The target is a bacterial YbhB/YbcL family Raf kinase inhibitor-like protein.

Target sequence: MDIKVTSTAFKDGDMIPSLYTCDGKDISPEITFSDAPKETVSFALIADDPDAPMGTWVHWVLYNLPAATLALAEAVPLDAELPDGSRHGRNSWGRLGYGGPCPPGGTHRYFFKLYALDAELELAAGASKEQLLAAMNGHVLASTETMGVYSRR

Starting antibody Fv, with its heavy chain (HC) and light chain (LC) each numbered sequentially: VH: EVQLVESGAEVKKPGSSVKVSCKASGDTFRDLVISWVRQAPGQGLEWMGGIELYYGATNYAQKFQGRVTITADESTSTAYMELSSLRSEDTAVYYCARIDYVYDSSTGPRLFIDVWGQGTTVTVSS VL: QSALTQPASVSGSLGQSVTISCTGSSSNIGGRGFVSWYQQHPGKAPNLMIYDTKRASGVSNRFSGSKSGNTASLTISGLQAEDEADYYCSSLDSDYNLVFGGGTKLTVL

Predicted structure:
Amino acid sequence: MDIKVTSTAFKDGDMIPSLYTCDGKDISPEITFSDAPKETVSFALIADDPDAPMGTWVHWVLYNLPAATLALAEAVPLDAELPDGSRHGRNSWGRLGYGGPCPPGGTHRYFFKLYALDAELELAAGASKEQLLAAMNGHVLASTETMGVYSRR
Amino acid sequence: EVQLVESGAEVKKPGSSVKVSCKASGDTFRDLVISWVRQAPGQGLEWMGGIELYYGATNYAQKFQGRVTITADESTSTAYMELSSLRSEDTAVYYCARIDYVYDSSTGPRLFIDVWGQGTTVTVSS
Amino acid sequence: QSALTQPASVSGSLGQSVTISCTGSSSNIGGRGFVSWYQQHPGKAPNLMIYDTKRASGVSNRFSGSKSGNTASLTISGLQAEDEADYYCSSLDSDYNLVFGGGTKLTVL
């Protein structure tokens, strides 16, 4: 059972287009899910950058995506609660939703991590990455990731 | 061509605080990563902490956690390090330092100091 | 306590070569970190000599750096009087601290 996450915006390991970064519109890229376990009740998505000089920088926290979800369109709204019942957490800026790459120097890796869960989480909007990970503990059926890179040079 | 110029020497009493400034030039200030490294007389280099200026993200060495605060003022292109509850053991030269990256790496953060300030001597005595 | 271990001192004669070691762990040098080397003359700020395996701008090709596993080495060939200084290694650890070795005093005989 090999859950997959991809984006039409960039291939795994490729440069993230500037549209999705601080050098463009800073909107979320399209994200496509496939091959989730049949027992999946919800999904969670975490995007983060482990290459930031002061520690991992969290770019996106999203959870309670419905089991029927096959894709997230470009420019997911930044609302705390989305129409499909999914919820945004806080990124490392303290904001809800997606914040794009803006590395101060060098080429950074941005991991988009997808988790298939056996439950809908009892977790209010505004959760941190750490709170989401704690709430997912014991509920993860499968996980996968894709990675894009970005440098401002 | 990045240059870092630190504030002048200070003499402080135990229990007080010191705030050392580091004025940067030669690059866009918000893109800088600034660290502070100290060196007590006859001793080695000791990393204290740093700031990534774009986001204001800080990281402090555990030894200094709770006593050190690193800040920046973009309008003056100046970073600051404040050390509180000073003791005689805090007598040292305090360097600000610019962190740079290896741009052709994909294996994680590969950081080094490419520019050092001239150092600020802080003497803690009664 | 230094996370990176260096010999306290090394010595060599003019024209000879010396090697200064720097040993860490999988949480720094051995992980995805790399090693940088700094030279410090008395009363002066440190200067970058080596980063990764590259020489900093203006540094003589007599200086070279290498890394294998948890250990890095700085080699100085053709020793000259002005090479007498303190040498520090540094690496990023898993807590994103830029840690230093304890330093090595090089004496040129």
């Amino acid at each position: 059972m090999d859950i997959k996450v991809t984006s039409t915006a960039f291939k795994d390991g490729d440069m993230i287009p500037s549209l999705y970064t601080c050098d463009g519109k800073d909107i979320s890229p399209e994200i496509t899910f496939s091959d989730a376990p049949k027992e999946t009740v919800s999904f969670a998505l975490i995007a983060d950058d482990p290459d930031a000089p002061m520690g991992t920088w969290v770019h996106w926290v999203l959870y309670n995506l419905p089991a029927a979800t096959l894709a997230l369109a470009e420019a997911v709204p930044l609302d705390a609660e989305l129409p499909d019942g999914s919820r945004h957490g806080r990124n490392s800026w303290g904001r809800l939703g997606y914040g794009g790459p803006c590395p101060p120097g060098g080429t950074h890796r941005y991991f988009f991590k997808l988790y298939a869960l056996d439950a809908e989480l009892e977790l209010a909007a505004g959760a941190s990455k750490e709170q989401l990970l704690a709430a997912m503990n014991g509920h993860v059926l499968a996980s996968t990731e894709t990675m894009g890179v970005y440098s401002r040079r | 061509e990045v240059q870092l110029v630190e504030s002048g020497a200070e003499v402080k009493k135990p229990g007080s605080s010191v705030k050392v400034s580091c004025k940067a030039s030669g690059d866009t200030f918000r893109d800088l990563v600034i660290s502070w490294v100290r060196q007590a007389p006859g001793q080695g280099l000791e990393w204290m902490g740093g700031i990534e200026l774009y986001y204001g993200a800080t990281n402090y060495a555990q030894k200094f956690q709770g006593r050190v605060t690193i800040t920046a003022d973009e309008s003056t292109s100046t970073a600051y390090m404040e050390l509180s509850s000073l003791r005689s053991e805090d007598t040292a030269v305090y360097y600000c330092a610019r962190i740079d990256y290896v741009y052709d790496s994909s294996t994680g953060p590969r950081l080094f100091i490419d520019v050092w300030g001239q150092g600020t001597t802080v003497t803690v005595s009664s | 306590q230094s996370a990176l271990t260096q010999p306290a001192s090394v010595s060599g004669s003019l024209g000879q070569s010396v090697t200064i070691s720097c040993t860490g762990s999988s949480s720094n040098i051995g992980g995805r970190g790399f090693v940088s080397w700094y030279q410090q003359h008395p009363g002066k700020a440190p200067n970058l000599m080596i980063y990764d395996t590259k020489r900093a701008s203006g540094v003589s090709n007599r200086f070279s750096g290498s890394k294998s596993g948890n250990t890095a080495s700085l080699t100085i060939s053709g020793l000259q009087a002005e090479d007498e200084a303190d040498y520090y290694c540094s690496s990023l650890d898993s807590d994103y601290n830029l840690v230093f070795g304890g330093g090595t005093k090089l004496t040129v005989l």

All structures and binding effects described here are computed predictions, not measurements.

The first candidate puts arginine in place of HC Thr107, phenylalanine in place of HC Gly108 and arginine in place of HC Pro109, all in CDR-H3. Predicted binding is far weaker than for the starting antibody, which remains the working design. The proline originally rests against target Asp51, while the threonine and glycine graze target Arg109. The candidate cannot be placed reliably on the target, so charge repulsion and crowding near that arginine are only possible explanations.

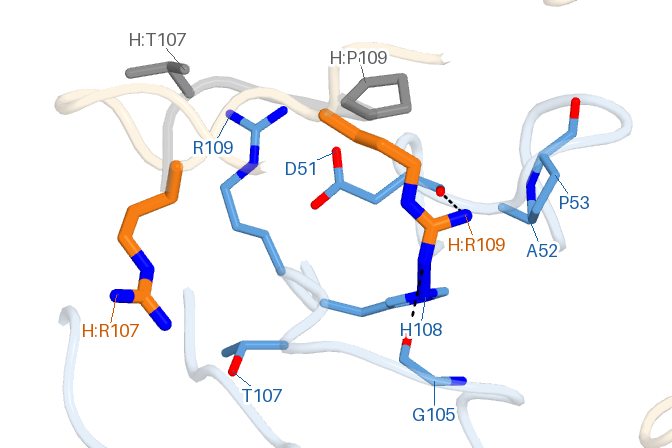
Arginines in place of HC Thr107 and Pro109 near target Asp51 and Arg109, with old side chains gray, new ones orange and target residues blue. The close-ups each come from a single predicted structure, whose polar contacts are dashed; a bond that most other predictions lack is treated as absent in the text.

Arginine in place of HC Tyr101, aspartate in place of HC Gly108 and tryptophan in place of HC Leu111 make a much poorer predicted binder. In the working design, the tyrosine lies across target Pro53, Pro104, Gly105 and Gly106, and the leucine also meets Pro53. Such a surface plausibly suits a flat ring better than a flexible, charged side chain, but the candidate gives no dependable structure to confirm this.

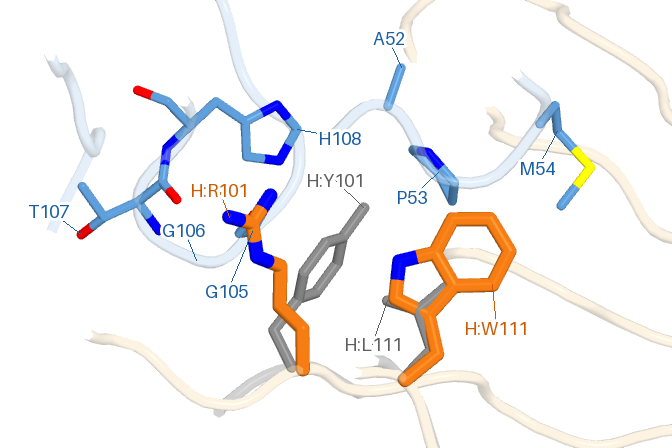
Arginine in place of HC Tyr101 and tryptophan in place of HC Leu111, overlaid on the earlier pose near target Pro53, Gly105 and Gly106.

With valine in place of HC Thr58 in CDR-H2 and glutamine in place of HC Gly108, predicted affinity decreases sharply. The threonine only brushes target Met54, and the glycine target Asp51 and Arg109. These faint contacts do not explain the loss, and the new binding arrangement is uncertain.

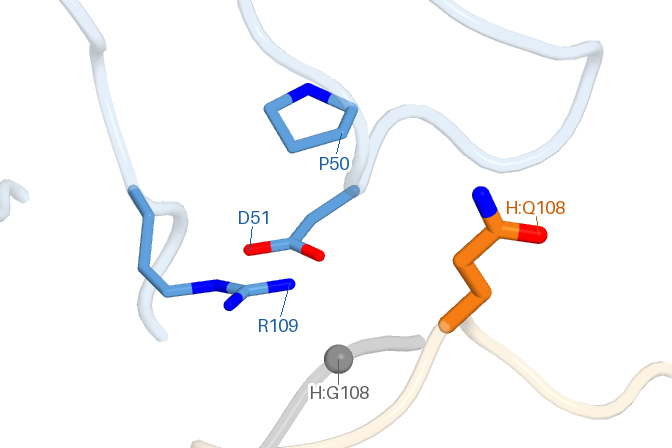
Glutamine in place of HC Gly108, near target Pro50, Asp51 and Arg109.

Tryptophan in place of HC Glu52, paired with glutamine in place of HC Ser106, is expected to reduce affinity greatly. The glutamate, in CDR-H2, fits against target Pro53 and Pro104, whereas the serine hardly reaches target Arg109. An indole may be too bulky beside the two prolines, although no trustworthy pose emerges and the substitutions are not separated.

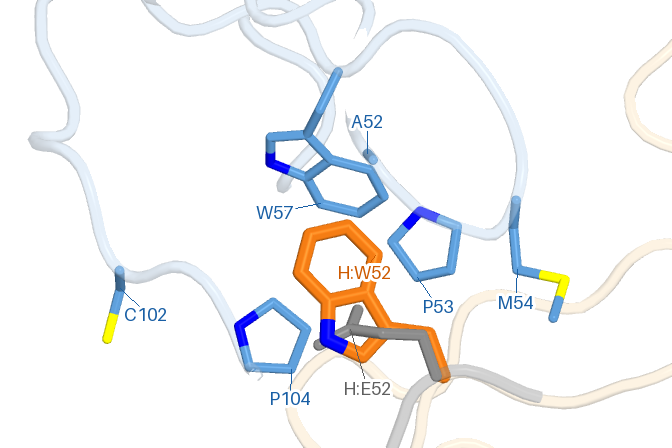
Tryptophan in place of HC Glu52, among target Pro53, Met54, Trp57 and Pro104.

Tyrosine in place of HC Leu111, in CDR-H3, is expected to enhance affinity. The leucine touches only target Pro53. The tyrosine keeps that contact, reaches target Ala52 and hydrogen-bonds to the backbone of target Asp51, suggesting that a ring tipped with a hydroxyl serves both the nonpolar and polar parts of this loop. Nearby, HC Tyr101 trades its contact with target Pro53 for a hydrogen bond to the backbone of target Gly106, and HC Val33 leaves target Pro104. This candidate becomes the working design.

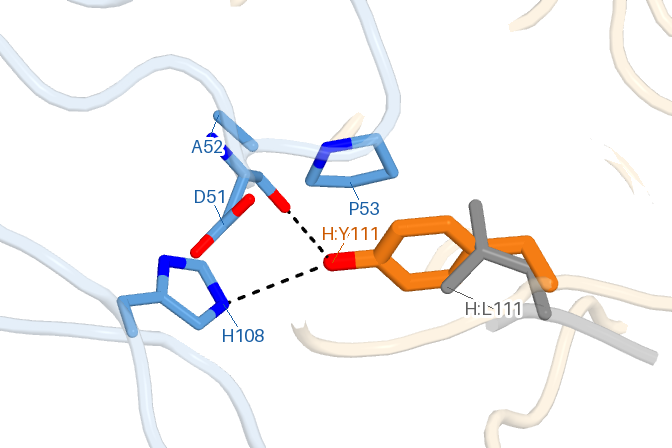
Tyrosine in place of HC Leu111, beside target Asp51, Ala52 and Pro53.

Lysine in place of LC Tyr96, in CDR-L3, gives a poorer predicted binder. The tyrosine covers target Met54 and Gly55 and hydrogen-bonds to target Thr56 and the Pro50 backbone. Lysine keeps most of this, even adding contacts with target Ala52 and Pro53, but loses the Thr56 bond, while HC Tyr111 comes away from Ala52. The additions apparently do not compensate, so the tyrosine stays.

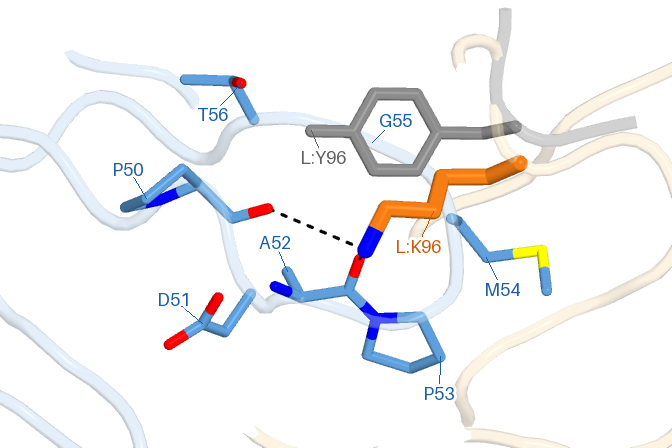
Lysine in place of LC Tyr96, along the target stretch from Pro50 to Thr56.

The next candidate has glycine in place of HC Pro109 and arginine in place of HC Tyr111, and its predicted binding is much weaker. It removes a proline that now sits against target Asp51 and His108, along with the tyrosine that engages target Asp51 through Pro53. Its position on the target is unresolved, but exchanging two rings for flexible residues may loosen CDR-H3.

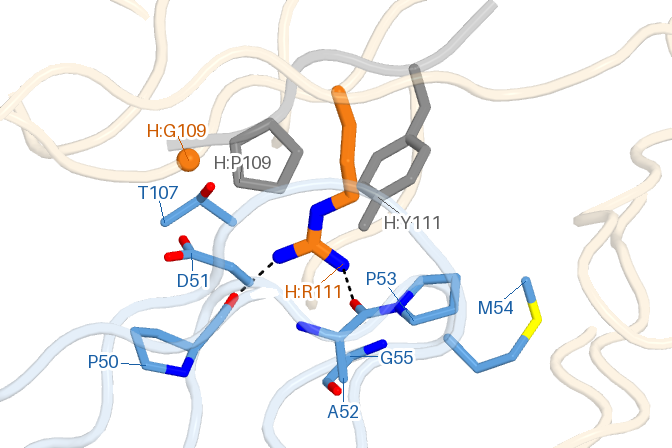
Glycine in place of HC Pro109 and arginine in place of HC Tyr111, near target Asp51, Ala52 and Pro53.

With lysine in place of HC Thr107 and alanine in place of HC Pro109, predicted affinity increases. The alanine gives up the proline's contact with target His108 but stays against target Asp51 and hydrogen-bonds to it through its own backbone. Proline has no amide hydrogen to donate, which offers a plausible reason for the gain. The lysine only skims target Asp51 and Arg109, without the threonine's backbone bond to that arginine. Neither substitution is tested alone, and both enter the working design.

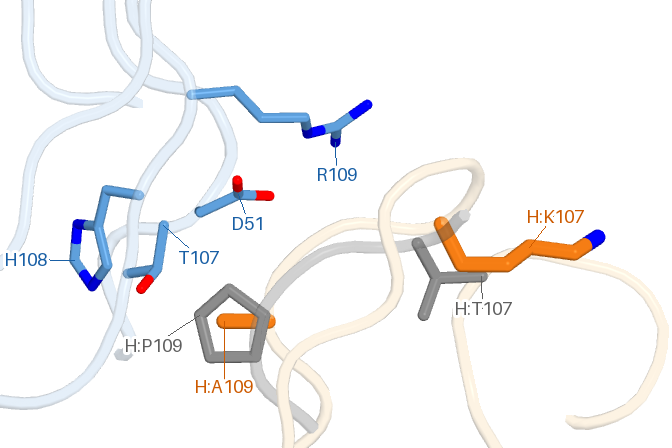
Lysine in place of HC Thr107 and alanine in place of HC Pro109, near target Asp51, His108 and Arg109.

Leucine in place of HC Tyr103, together with phenylalanine in place of HC Gly108, is predicted to diminish binding severely. The tyrosine leans on target Thr107, whereas the leucine finds no lasting partner. The phenylalanine does settle against target Arg109, but HC Ala109 loses its packing with target Asp51, and HC Tyr54 loses both its contact with target Pro104 and its hydrogen bond to target Arg152. The disturbance thus appears to spread from CDR-H3 to CDR-H2.

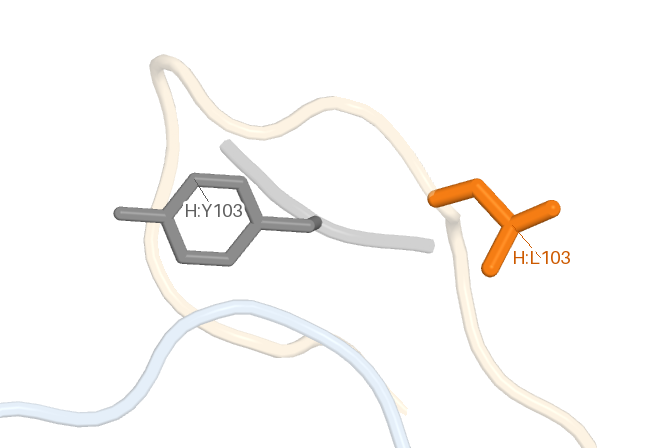
Leucine in place of HC Tyr103, with the old binder overlaid on the new pose and no target residue close enough to draw.

A candidate with proline in place of HC Asp31, glutamate in place of HC Gly108 and leucine in place of HC Tyr111 is a far poorer predicted binder. The aspartate, in CDR-H1, has only a glancing contact with target Pro104. Restoring leucine undoes an earlier gain, and glutamate could bring a like charge close to target Asp51. Either may contribute, though the modelled complex is too uncertain to tell.

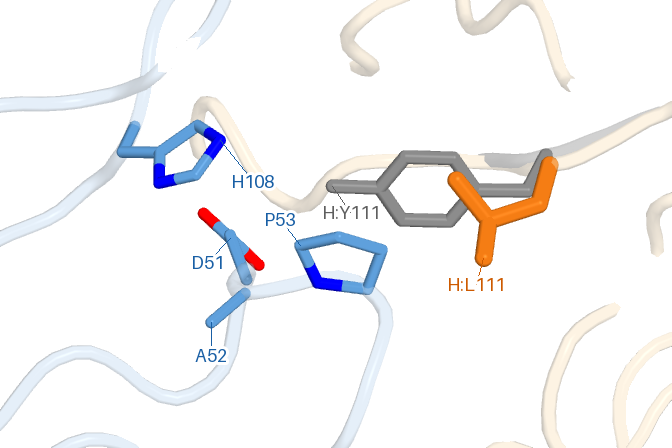
Leucine in place of HC Tyr111, overlaid on the earlier pose near target Asp51, Ala52 and Pro53.

Lysine in place of LC Tyr96 is tried again, now alongside HC Lys107 and Ala109, and predicted affinity decreases steeply. The lysine retains the bond to the backbone of target Pro50 and the contact with target Gly55. It loses the tyrosine's packing against target Pro50 and Met54 and its bond to Thr56, while LC Arg32 also releases the Pro50 backbone. Both lysine candidates suggest that a slender chain cannot stand in for the broad ring and its hydroxyl.

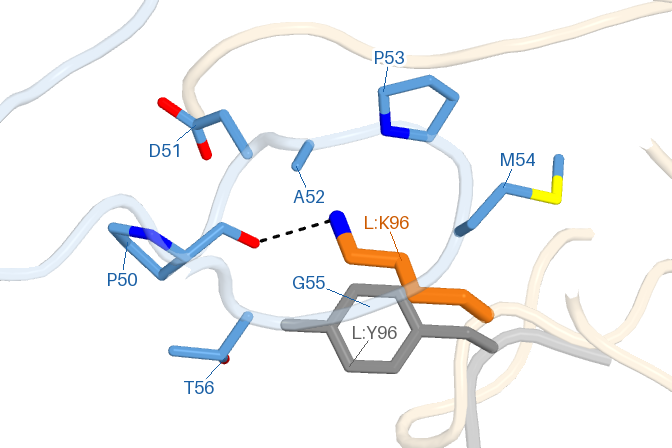
Lysine in place of LC Tyr96, near target Pro50, Met54, Gly55 and Thr56.

Aspartate in place of HC Glu52, proline in place of HC Asn59 and phenylalanine in place of LC Tyr96 are together expected to reduce affinity greatly. No reliable pose results, and each substitution has a possible cost. Aspartate has less reach toward target Pro53 and Pro104, proline may distort CDR-H2 where the asparagine meets target Met54, and phenylalanine lacks a hydroxyl for bonding to target Pro50 or Thr56.

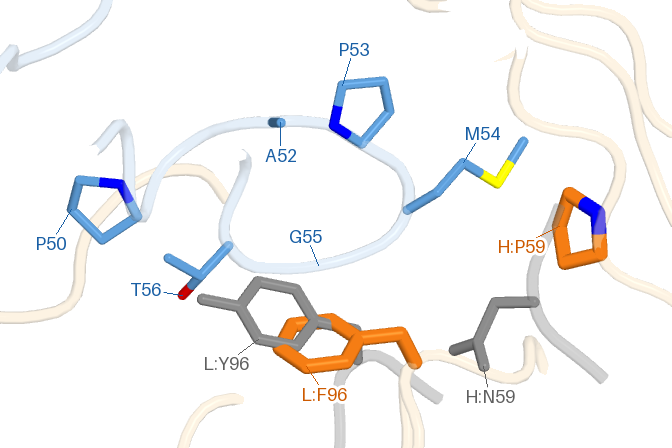
Phenylalanine in place of LC Tyr96 and proline in place of HC Asn59, near target Pro50, Met54 and Thr56.

With phenylalanine in place of HC Thr58, tyrosine in place of HC Asn59 and glutamine in place of HC Gly108, predicted binding is far weaker. The two CDR-H2 positions border target Met54, where there may be little room for two rings, though the new contacts cannot be established. The glutamine also appears in an earlier unfavorable candidate and could equally be responsible.

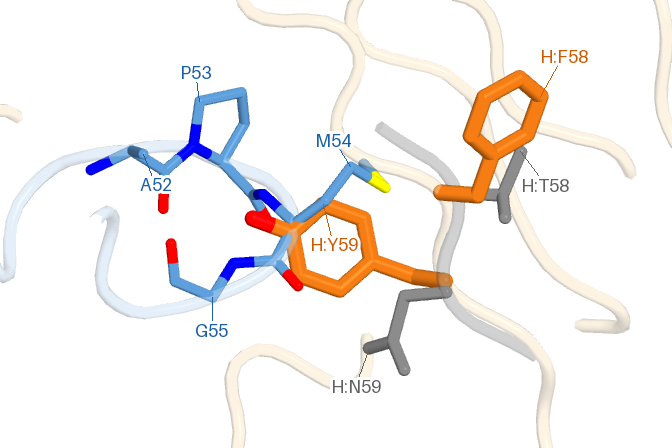
Phenylalanine in place of HC Thr58 and tyrosine in place of HC Asn59, overlaid on the earlier pose near target Pro53, Met54 and Gly55.

Arginine in place of HC Glu52, on its own, is predicted to diminish binding drastically. The glutamate's fit against target Pro53 and Pro104 gives way to a complex with no well-defined arrangement. Here the loss belongs to one position, although greater length and reversed charge cannot be told apart as causes. The working design keeps its glutamate.

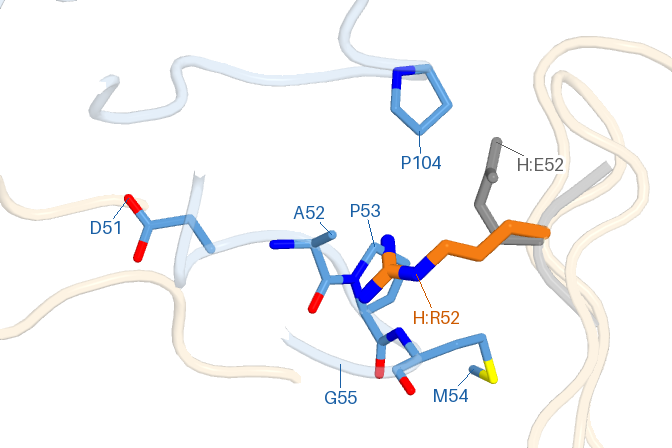
Arginine in place of HC Glu52, overlaid on the earlier pose near target Pro53, Met54 and Pro104.

Serine in place of HC Ala57, phenylalanine in place of HC Tyr103 and leucine in place of HC Ser105 yield a better predicted binder. In CDR-H2, the new serine keeps the alanine's contact with target Trp57 but not with Met54. In CDR-H3, the phenylalanine spreads over target Thr107, His108 and Arg109, where the tyrosine meets only Thr107. The leucine reaches target Met147, whereas its predecessor merely grazes target Arg109. Broader nonpolar packing by CDR-H3 is a reasonable explanation, though no substitution is isolated. All three join the working design.

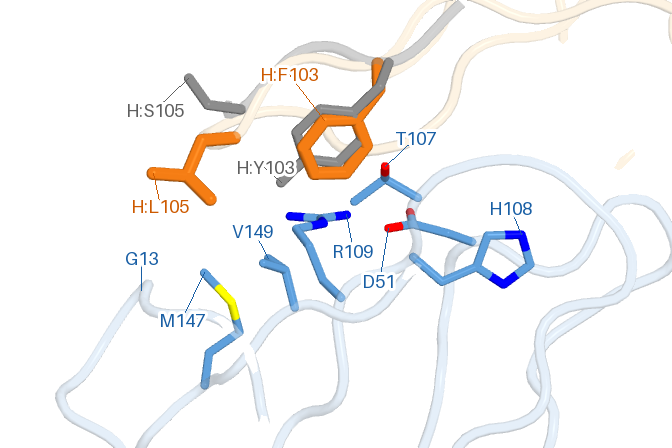
Phenylalanine in place of HC Tyr103 and leucine in place of HC Ser105, near target Thr107, His108, Arg109 and Met147.

With isoleucine in place of HC Tyr54, isoleucine in place of HC Ala109 and asparagine in place of LC Tyr96, predicted affinity decreases sharply. HC Ile54 still meets target Cys102 and Pro104 but loses the tyrosine's packing and hydrogen bond with target Arg152. HC Ile109 preserves the alanine's contacts, while LC Asn96 scarcely reaches the loop that the tyrosine covers. CDR-H3 also loses hydrogen bonds to target Gly106 and Arg109. New contacts, including a salt bridge from HC Asp31 to target Arg152, apparently fall short of compensating, and the working design is unchanged.

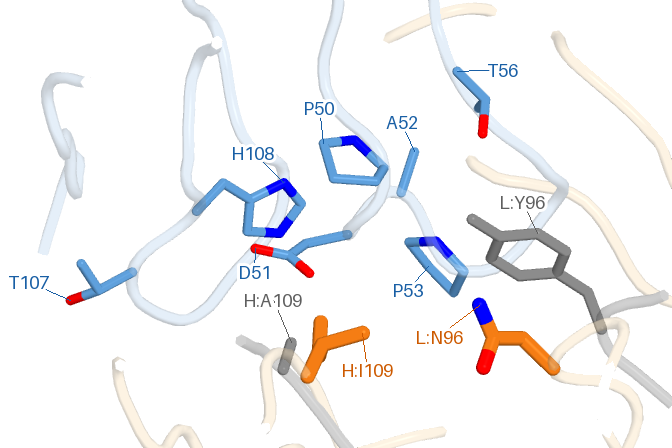
Asparagine in place of LC Tyr96 and isoleucine in place of HC Ala109, near target Pro50, Asp51, Pro53 and Thr56.

The best design overall carries Ser57, Phe103, Leu105, Lys107, Ala109 and Tyr111, all on the HC. It is a far better predicted binder than the starting antibody, and its interface is modelled with confidence.

Its sequence: VH: EVQLVESGAEVKKPGSSVKVSCKASGDTFRDLVISWVRQAPGQGLEWMGGIELYYGSTNYAQKFQGRVTITADESTSTAYMELSSLRSEDTAVYYCARIDYVFDLSKGARYFIDVWGQGTTVTVSS VL: QSALTQPASVSGSLGQSVTISCTGSSSNIGGRGFVSWYQQHPGKAPNLMIYDTKRASGVSNRFSGSKSGNTASLTISGLQAEDEADYYCSSLDSDYNLVFGGGTKLTVL

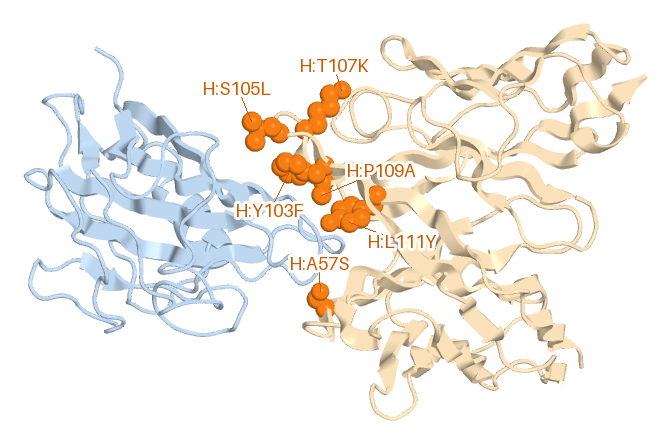
The whole final complex, with the target pale blue, the binder pale orange and side chains that differ from the start as orange spheres.

The predictions favor a binder that lays aromatic rings over two target stretches, Pro50 to Trp57 and Cys102 to Arg109, and hydrogen-bonds to their exposed backbone. On the first, single substitutions support tyrosine at both HC 111 and LC 96, and LC Arg32 adds a modelled salt bridge to target Asp51. The second is held by HC Tyr54, Tyr55 and Tyr101, a role inferred mainly from their contacts. HC Glu52 spans the two stretches at target Pro53 and Pro104 and is best retained. Combined substitutions also point toward a residue with a free backbone amide at HC 109, phenylalanine at HC 103 and a nonpolar side chain at HC 105 facing target Met147.

The predictions most clearly disfavor arginine at HC 52 and lysine at LC 96. They also advise caution over stripping rings from the interface, altering HC Thr58 and Asn59, or replacing HC Gly108. Every candidate lacking that glycine is a much poorer predicted binder, perhaps because the loop needs its small size or backbone freedom, but each of those candidates carries other substitutions too.